# Side-chain replacements in a minibinder against Moraxella KWG Leptospira

The starting design was a 66-residue, three-helix minibinder that rested mainly through its first two helices on the target, the KWG Leptospira protein from Moraxella (possibly one domain of it).

Target: MKKYLVTALLLGSLTPLAHACTLPKSHYKNVSCTARSGVFLAVKDNGSPVALLDKKGNKTADLFAYDAVLGSEFRNGLLPALKNGKVGYINDKGKTVIAFNYDRIDGNQWARGVRGERIIIKQNRGFGVLDTRGKVIVRPERAISHISDYSQGLATVTAGGSTYAIDKNGNRTRQAPNPSPTPEPTLAQGSLPNPSTHLTLTPRQQDGKWGFVDDKGVPMIIYAFDDVRAYSENLAGVRMGDNWGFIDKSGQLVIDFRFHKDGFILDSTKNPELPEPLMFKNGKAWIGNLNNGDKLCINSQGVNVAC

Starting design: QRFSPEEREPAFRIFRLMRQLVKYFAKKGDKKLLKRLYKRYRAFSKKYGPGSEEIARQFKSILFKR

Computed backbone of the complex, before any changes:
């Protein structure tokens, strides 16, 4: 059939996985991709930020002043950062653009990245909206218990038990939002709803290969893996051949197969013992050991962090 | 694209992950793992249809080329 010969389409579909993450050669120990193309994050073994790097592995910013950064949310030239327990935003030179005046959003992702030229923040026990220069678009107030990220010019606000949409100027609109995630009015976390996050998926083996089924036994993740871990914090470790990666409940490969099954030193005395390898707990997963026996952990974005 | 817009959620989820796995291991050149994935693809395609022409072409180009 002529249509099965679309070799050009196949070649055009060889785009890398999310972030196109080819790590640079560098002298830094723990390097990961950021959401900003060509910018990489170096951290200490405990996850403390050290530097931003370019594609050649050269330092482009010192990050020693900051307690944490969210490299996966480095968008529109703004990197979420934590300093003295407060959230702010820094540029690619490590300089403050939006001052450290905002509260952590509860949960694993303590800050929001830029979406639609807007930033969702928390202050005074309520959610608000900034522009990318830090100008207040929606004043944070206690009554505003949640705001979704902007999508196609709209965000969903939960206030006083009511839910409504706002435009980029913070004005309530009658325009029906795109099929936005259902708002989570009681959630303290800034993550967007994923229709699959409410699923209970259980490991099941068929013909010697692992997959996952729902509560009715319906296969939801294909029986293709040599080994799996249970879902924890909406991610599951899965092994193909010798390497582990992580999938979400929607069937996306969110962290690729880069952790070798033999990369563990199970009886190491160099670090505190984690409950289970290759399972997320409190936003971290133990994915192997350094040569000196110290445990190596990642966050849900695949960035190295302190165990 | 052989599935209707109203395809069942389990089939969509399975074939979406299958596409990602095929792409990943094709780029690595791992024919052994691709053959294993092909067996799983065949089992599911009997029940849910072929998933997409993209998946079938990727398997064909890598496993059966000369």
């Amino acid at each position: 059939m002529k249509k099965y010969l679309v070799t050009a389409l196949l070649l055009g579909s060889l785009t890398p996985l999310a972030h196109a993450c080819t790590l640079p050669k560098s002298h830094y120990k723990n390097v990961s991709c950021t959401a900003r193309s060509g910018v990489f994050l170096a951290v200490k073994d405990n996850g403390s930020p050290v530097a931003l790097l370019d594609k050649k592995g050269n330092k482009t910013a010192d990050l020693f002043a900051y307690d944490a950064v969210l490299g996966s949310e480095f968008r529109n030239g703004l990197l979420p950062a934590l300093k003295n327990g407060k959230v702010g935003y820094i540029n690619d030179k490590g300089k403050t653009v939006i001052a450290f005046n905002y509260d952590r959003i509860d949960g694993n992702q303590w800050a929001r990245g830029v979406r639609g030229e807007r930033i969702i923040i928390k202050q005074n026990r309520g959610f608000g909206v900034l522009d990318t220069r830090g100008k207040v678009i929606v004043r944070p107030e206690r009554a505003i218990s949640h705001i979704s990220d902007y999508s196609q010019g709209l965000a969903t606000v939960t206030a006083g038990g009511s839910t409504y949409a706002i435009d980029k100027n913070g004005n309530r609109t009658r325009q029906a939002p795109n099929p936005s995630p259902t708002p989570e009015p009681t959630l303290a976390q800034g993550s967007l709803p994923n229709p699959s996050t409410h699923l209970t998926l259980t490991p099941r083996q068929q013909d010697g290969k692992w997959g996952f089924v729902d509560d009715k036994g319906v296969p939801m993740i294909i029986y293709a893996f040599d080994d799996v871990r249970a879902y924890s914090e909406n991610l599951a470790g899965v092994r193909m051949g010798d390497n582990w990666g992580f999938i979400d409940k929607s069937g996306q490969l969110v962290i690729d197969f880069r952790f070798h099954k033999d990369g563990f030193i199970l009886d190491s005395t160099k670090n505190p013992e984690l409950p289970e390898p290759l399972m997320f707990k409190n936003g971290k997963a133990w994915i192997g050991n350094l040569n000196n026996g110290d445990k190596l952990c990642i966050n849900s974005q695949g960035v190295n962090v302190a165990c | 694209q052989r599935f209707s817009p109203e395809e069942r959620e389990p089939a969509f989820r399975i074939f979406r992950l299958m596409r990602q796995l095929v792409k990943y291991f094709a780029k690595k050149g791992d024919k052994k793992l691709l053959k294993r994935l092909y067996k799983r693809y065949r089992a599911f395609s009997k029940k849910y249809g072929p998933g997409s022409e993209e998946i079938a072409r990727q398997f064909k180009s890598i496993l059966f080329k000369r």

All structures and binding effects described here were computed, not observed.

Along binder helix 1, Ile14, Leu17, Met18, Leu21 and Phe25 covered a nonpolar target surface including Ile221, Ile222, Phe225 and Phe257, while Arg13, Arg16, Gln20 and Tyr24 hydrogen-bonded to the backbone of target loops. On helix 2, Leu33 and Leu37 lay against target Met240, and Arg40 formed a salt bridge with target Asp207. This sequence was the first working design, the best so far against which each new design was compared.

## Design 1: Asp10, Ala27, Asn33

In the prediction, aspartate in place of Pro10, alanine in place of Lys27 and asparagine in place of Leu33 appeared to compromise binding severely. Pro10 had touched target Val218 and Met220, and Leu33 target Met240. Polar replacements may have weakened these contacts, but no reliable pose emerged to confirm it.

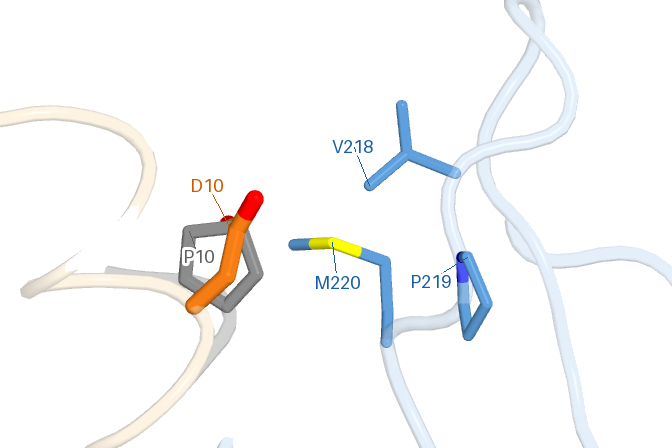
Aspartate in place of Pro10 near target Val218, Pro219 and Met220, with the old side chain gray, the new one orange and target residues blue. Here and below, any dashes link polar atoms that lie close in one sampled model; the description keeps to bonds found in a majority of the models.

## Design 2: Tyr13, Phe20, Arg58

Introducing tyrosine in place of Arg13, phenylalanine in place of Gln20 and arginine in place of Gln58 gave a steep decline in predicted binding. The binder could not be placed with confidence. One possible cause was that phenylalanine could not reproduce Gln20's hydrogen bonds to target Gly251, Gln252 and Leu253.

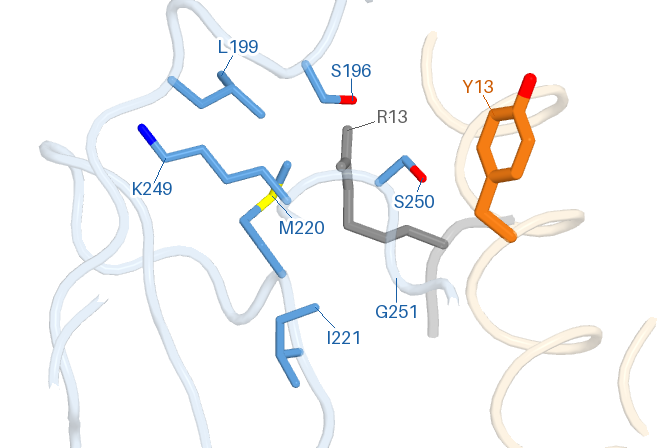
Tyrosine in place of Arg13, near target Ser196, Met220, Lys249 and Ser250.

## Design 3: Ser13, Gln23, Gln40

When the binder carried serine in place of Arg13, glutamine in place of Lys23 and glutamine in place of Arg40, its predicted affinity fell. Ser13 lacked the arginine's hydrogen bonds to target Ser196 and Lys249. Neutral Gln40 still met target Ala224 but lost the Asp207 salt bridge. The pose shifted, and either loss could have contributed.

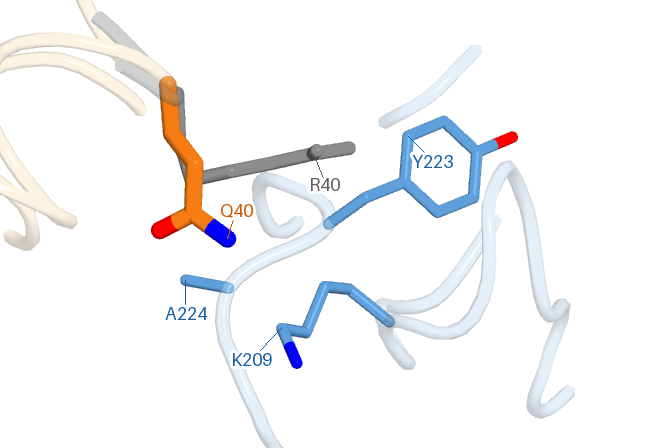
Glutamine in place of Arg40, near target Lys209, Tyr223 and Ala224.

## Design 4: His23, Met25, Val61

With histidine in place of Lys23, methionine in place of Phe25 and valine in place of Ser61, modelled binding deteriorated sharply relative to the working design. No dependable pose was found. Only Phe25 had made substantial contact, with target Met240 and Phe257, so losing its ring was a plausible cause.

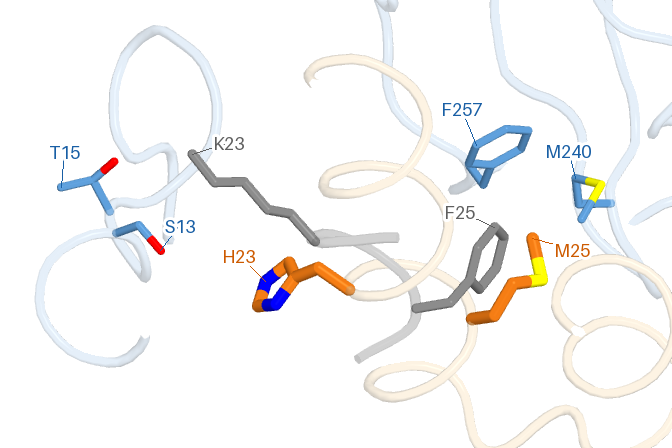
Methionine in place of Phe25 and histidine in place of Lys23, with target Ser13, Thr15, Met240 and Phe257.

## Design 5: Asn23, Lys25, Ala37

Asparagine in place of Lys23, lysine in place of Phe25 and alanine in place of Leu37 were expected to weaken binding greatly. Placement was uncertain, but adding a charge and shortening a leucine may both have disrupted the nonpolar packing around target Met240.

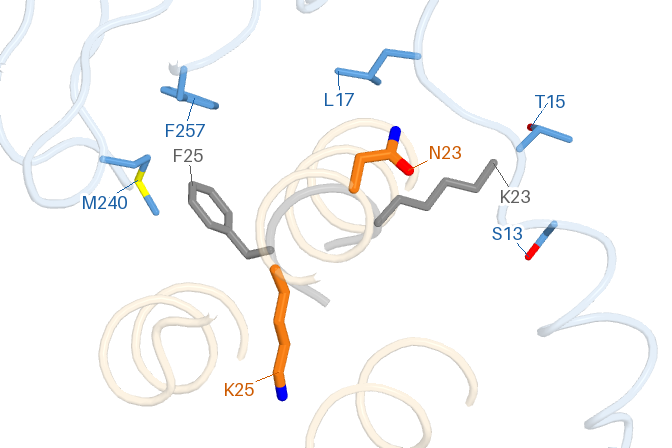
Lysine in place of Phe25 and asparagine in place of Lys23, with target residues including Met240 and Phe257.

## Design 6: Leu13, Ile33, Val37

Leucine in place of Arg13, isoleucine in place of Leu33 and valine in place of Leu37 came out far behind the working design in predicted binding. Leu13 touched target Pro195 and Ser250 without hydrogen bonding. Ile33 retained contact with target Met240, which the shorter Val37 only grazed. Lost bonds and looser packing probably contributed.

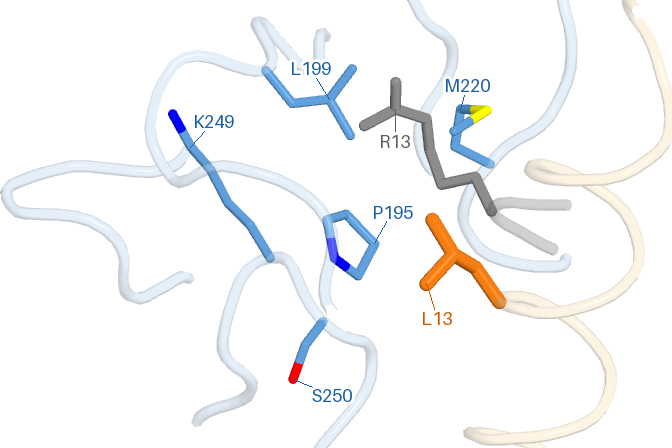
Leucine in place of Arg13, near target Pro195, Met220 and Ser250.

## Design 7: Lys13, Met40, Val54

As computed, lysine in place of Arg13, methionine in place of Arg40 and valine in place of Glu54 appeared to impair binding heavily. No trustworthy pose resulted. Lysine's fewer hydrogen-bond donors and methionine's inability to pair with target Asp207 were possible reasons.

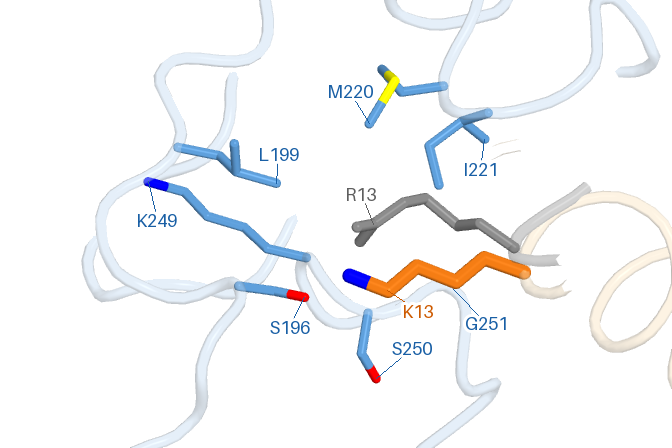
Lysine in place of Arg13, near target Ser196, Met220, Lys249 and Ser250.

## Design 8: Gln13, Asn16, Phe17

Introducing glutamine in place of Arg13, asparagine in place of Arg16 and phenylalanine in place of Leu17 brought a decline in modelled binding. Phe17 kept the leucine's contacts and added target Ile222. However, both arginines' hydrogen bonds disappeared, including Arg16's to the target Ser250 backbone, perhaps outweighing the extra packing.

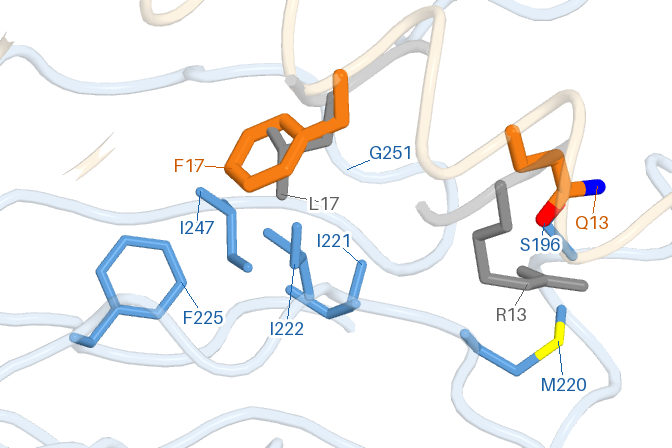
Phenylalanine in place of Leu17 and glutamine in place of Arg13, near target Met220, Ile221, Ile222 and Phe225.

## Design 9: Leu3, Gln17, Asn33

When the binder carried leucine in place of Phe3, glutamine in place of Leu17 and asparagine in place of Leu33, its predicted affinity rose. Whereas Leu17 had offered only packing, Gln17 hydrogen-bonded to the backbone of target Met220, Ile222 and Ser250 in a shifted pose. Leu3 made no lasting contact, and Asn33 still met target Met240. An amide satisfying the loops' polar backbone groups was the likeliest explanation, although no design isolated it. This became the working design.

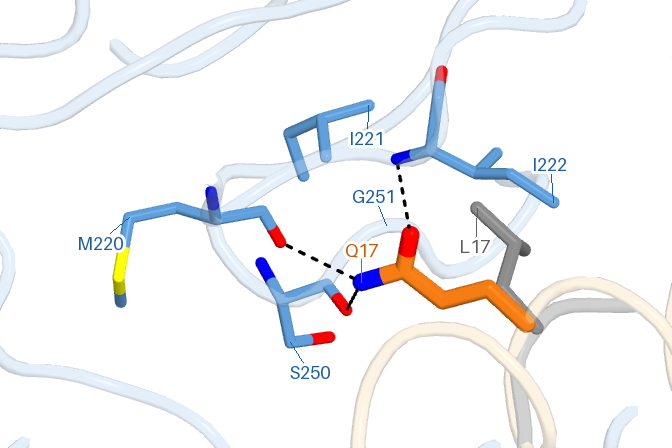
Glutamine in place of Leu17, near target Met220, Ile222 and Ser250.

## Design 10: Phe3, Lys16, Asp24

With phenylalanine in place of Leu3, lysine in place of Arg16 and aspartate in place of Tyr24, computed binding deteriorated relative to the new working design. Tyr24 had lain against target Leu253, Asp256 and Phe257, bonding to the Phe257 backbone. In a different pose, Asp24 merely brushed target Leu253, possibly repelled by Asp256. Binder positions 3 and 16 had no stable contacts before or after.

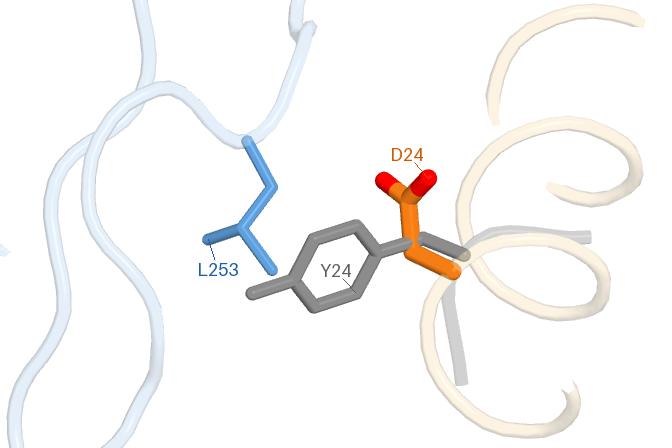
Aspartate in place of Tyr24, beside target Leu253.

## Design 11: Tyr3, Leu16, Lys33

Tyrosine in place of Leu3, leucine in place of Arg16 and lysine in place of Asn33 were expected to weaken binding. Leu16 reached target Leu192 and Pro193, and Lys33 stayed against target Met240. The cost may have been indirect: as the binder moved, Arg13 lost its bond to target Pro219, and Gln17 and Phe44 lost packing against target Ile222.

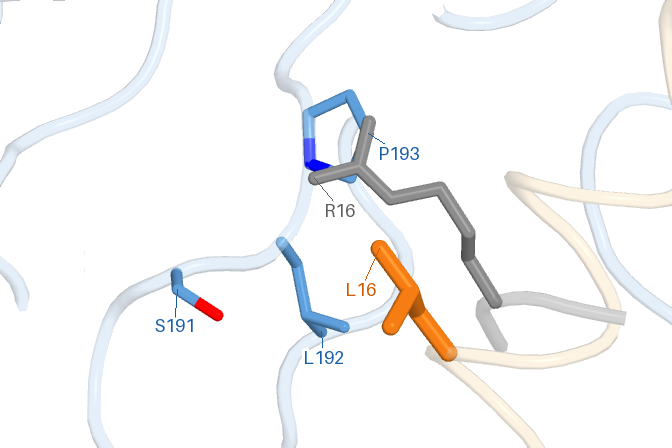
Leucine in place of Arg16, near target Ser191, Leu192 and Pro193.

## Design 12: Leu12, His24, Gln48

Leucine in place of Phe12, histidine in place of Tyr24 and glutamine in place of Tyr48 were predicted to come out behind the working design. His24 hydrogen-bonded to target Asp256 but lacked tyrosine's contacts with Phe257, apparently a poor exchange. The other replacements made no sustained target contact, though they might have affected the binder's fold.

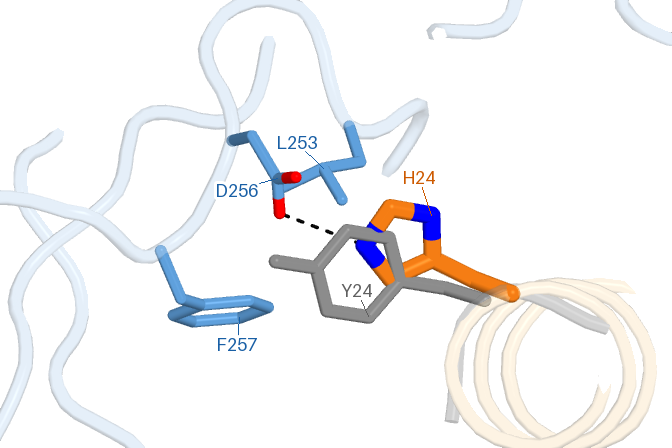
Histidine in place of Tyr24, near target Leu253, Asp256 and Phe257.

## Design 13: Asp10, Leu18, Asn64

In the prediction, aspartate in place of Pro10, leucine in place of Met18 and asparagine in place of Phe64 appeared to boost binding. The contacts did not explain why. Like their predecessors, Asp10 skimmed target Val218 and Pro219, Leu18 rested on target Ile222, and Asn64 had no regular target partner. Binder Gln17 even lost its bond to target Ser250. All three replacements entered the working design.

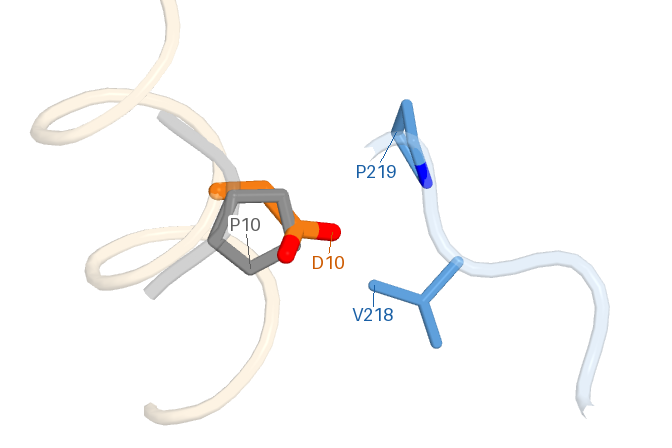
Aspartate in place of Pro10, near target Val218 and Pro219.

## Design 14: Ala27, Phe55, Lys56

Introducing alanine in place of Lys27, phenylalanine in place of Ile55 and lysine in place of Ala56 produced essentially no shift in predicted binding. None of these positions engaged the target consistently before or after, and the working design was retained. This design contained all three replacements of design 1, suggesting that their effect depended on the surrounding sequence.

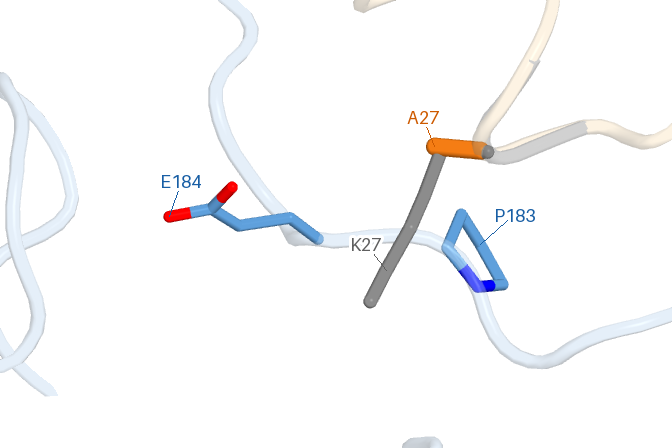
Alanine in place of Lys27, with target Pro183 and Glu184.

## Final design and the target's preferences

Design 13 was the best overall: QRLSPEEREDAFRIFRQLRQLVKYFAKKGDKKNLKRLYKRYRAFSKKYGPGSEEIARQFKSILNKR

It carried Leu3, Gln17 and Asn33 from design 9, plus Asp10, Leu18 and Asn64. Its interface was confidently modelled, and its predicted binding far exceeded that of the starting design.

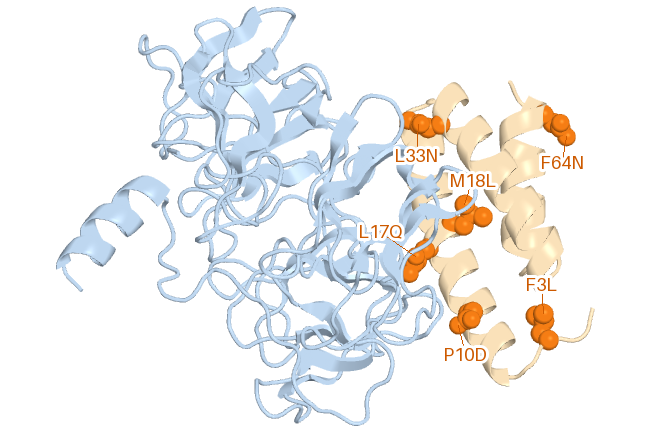
The final complex, with the target pale blue, the binder pale orange and side chains that differ from the start as orange spheres.

The predictions favored a binder that covered the target's nonpolar side chains while hydrogen-bonding to its loop backbone. Binder Ile14, Leu18 and Phe44 gathered around target Ile222, while binder Leu21, Phe25 and Leu37 covered target Phe225, Phe257 and Met240. Backbone bonds came from arginine at 13 (to target Pro219), glutamine at 17 (Met220 and Ile222), tyrosine at 24 (Phe257) and arginine at 40 (Tyr223), which also paired with target Asp207. Binder position 33 accepted a small polar residue.

Because replacements always came in threes, individual preferences remained inferences. With that limit, the predictions favored glutamine at 17 and disfavored replacing Arg13 or Arg40, giving up Tyr24 or Phe25, or shortening Leu37.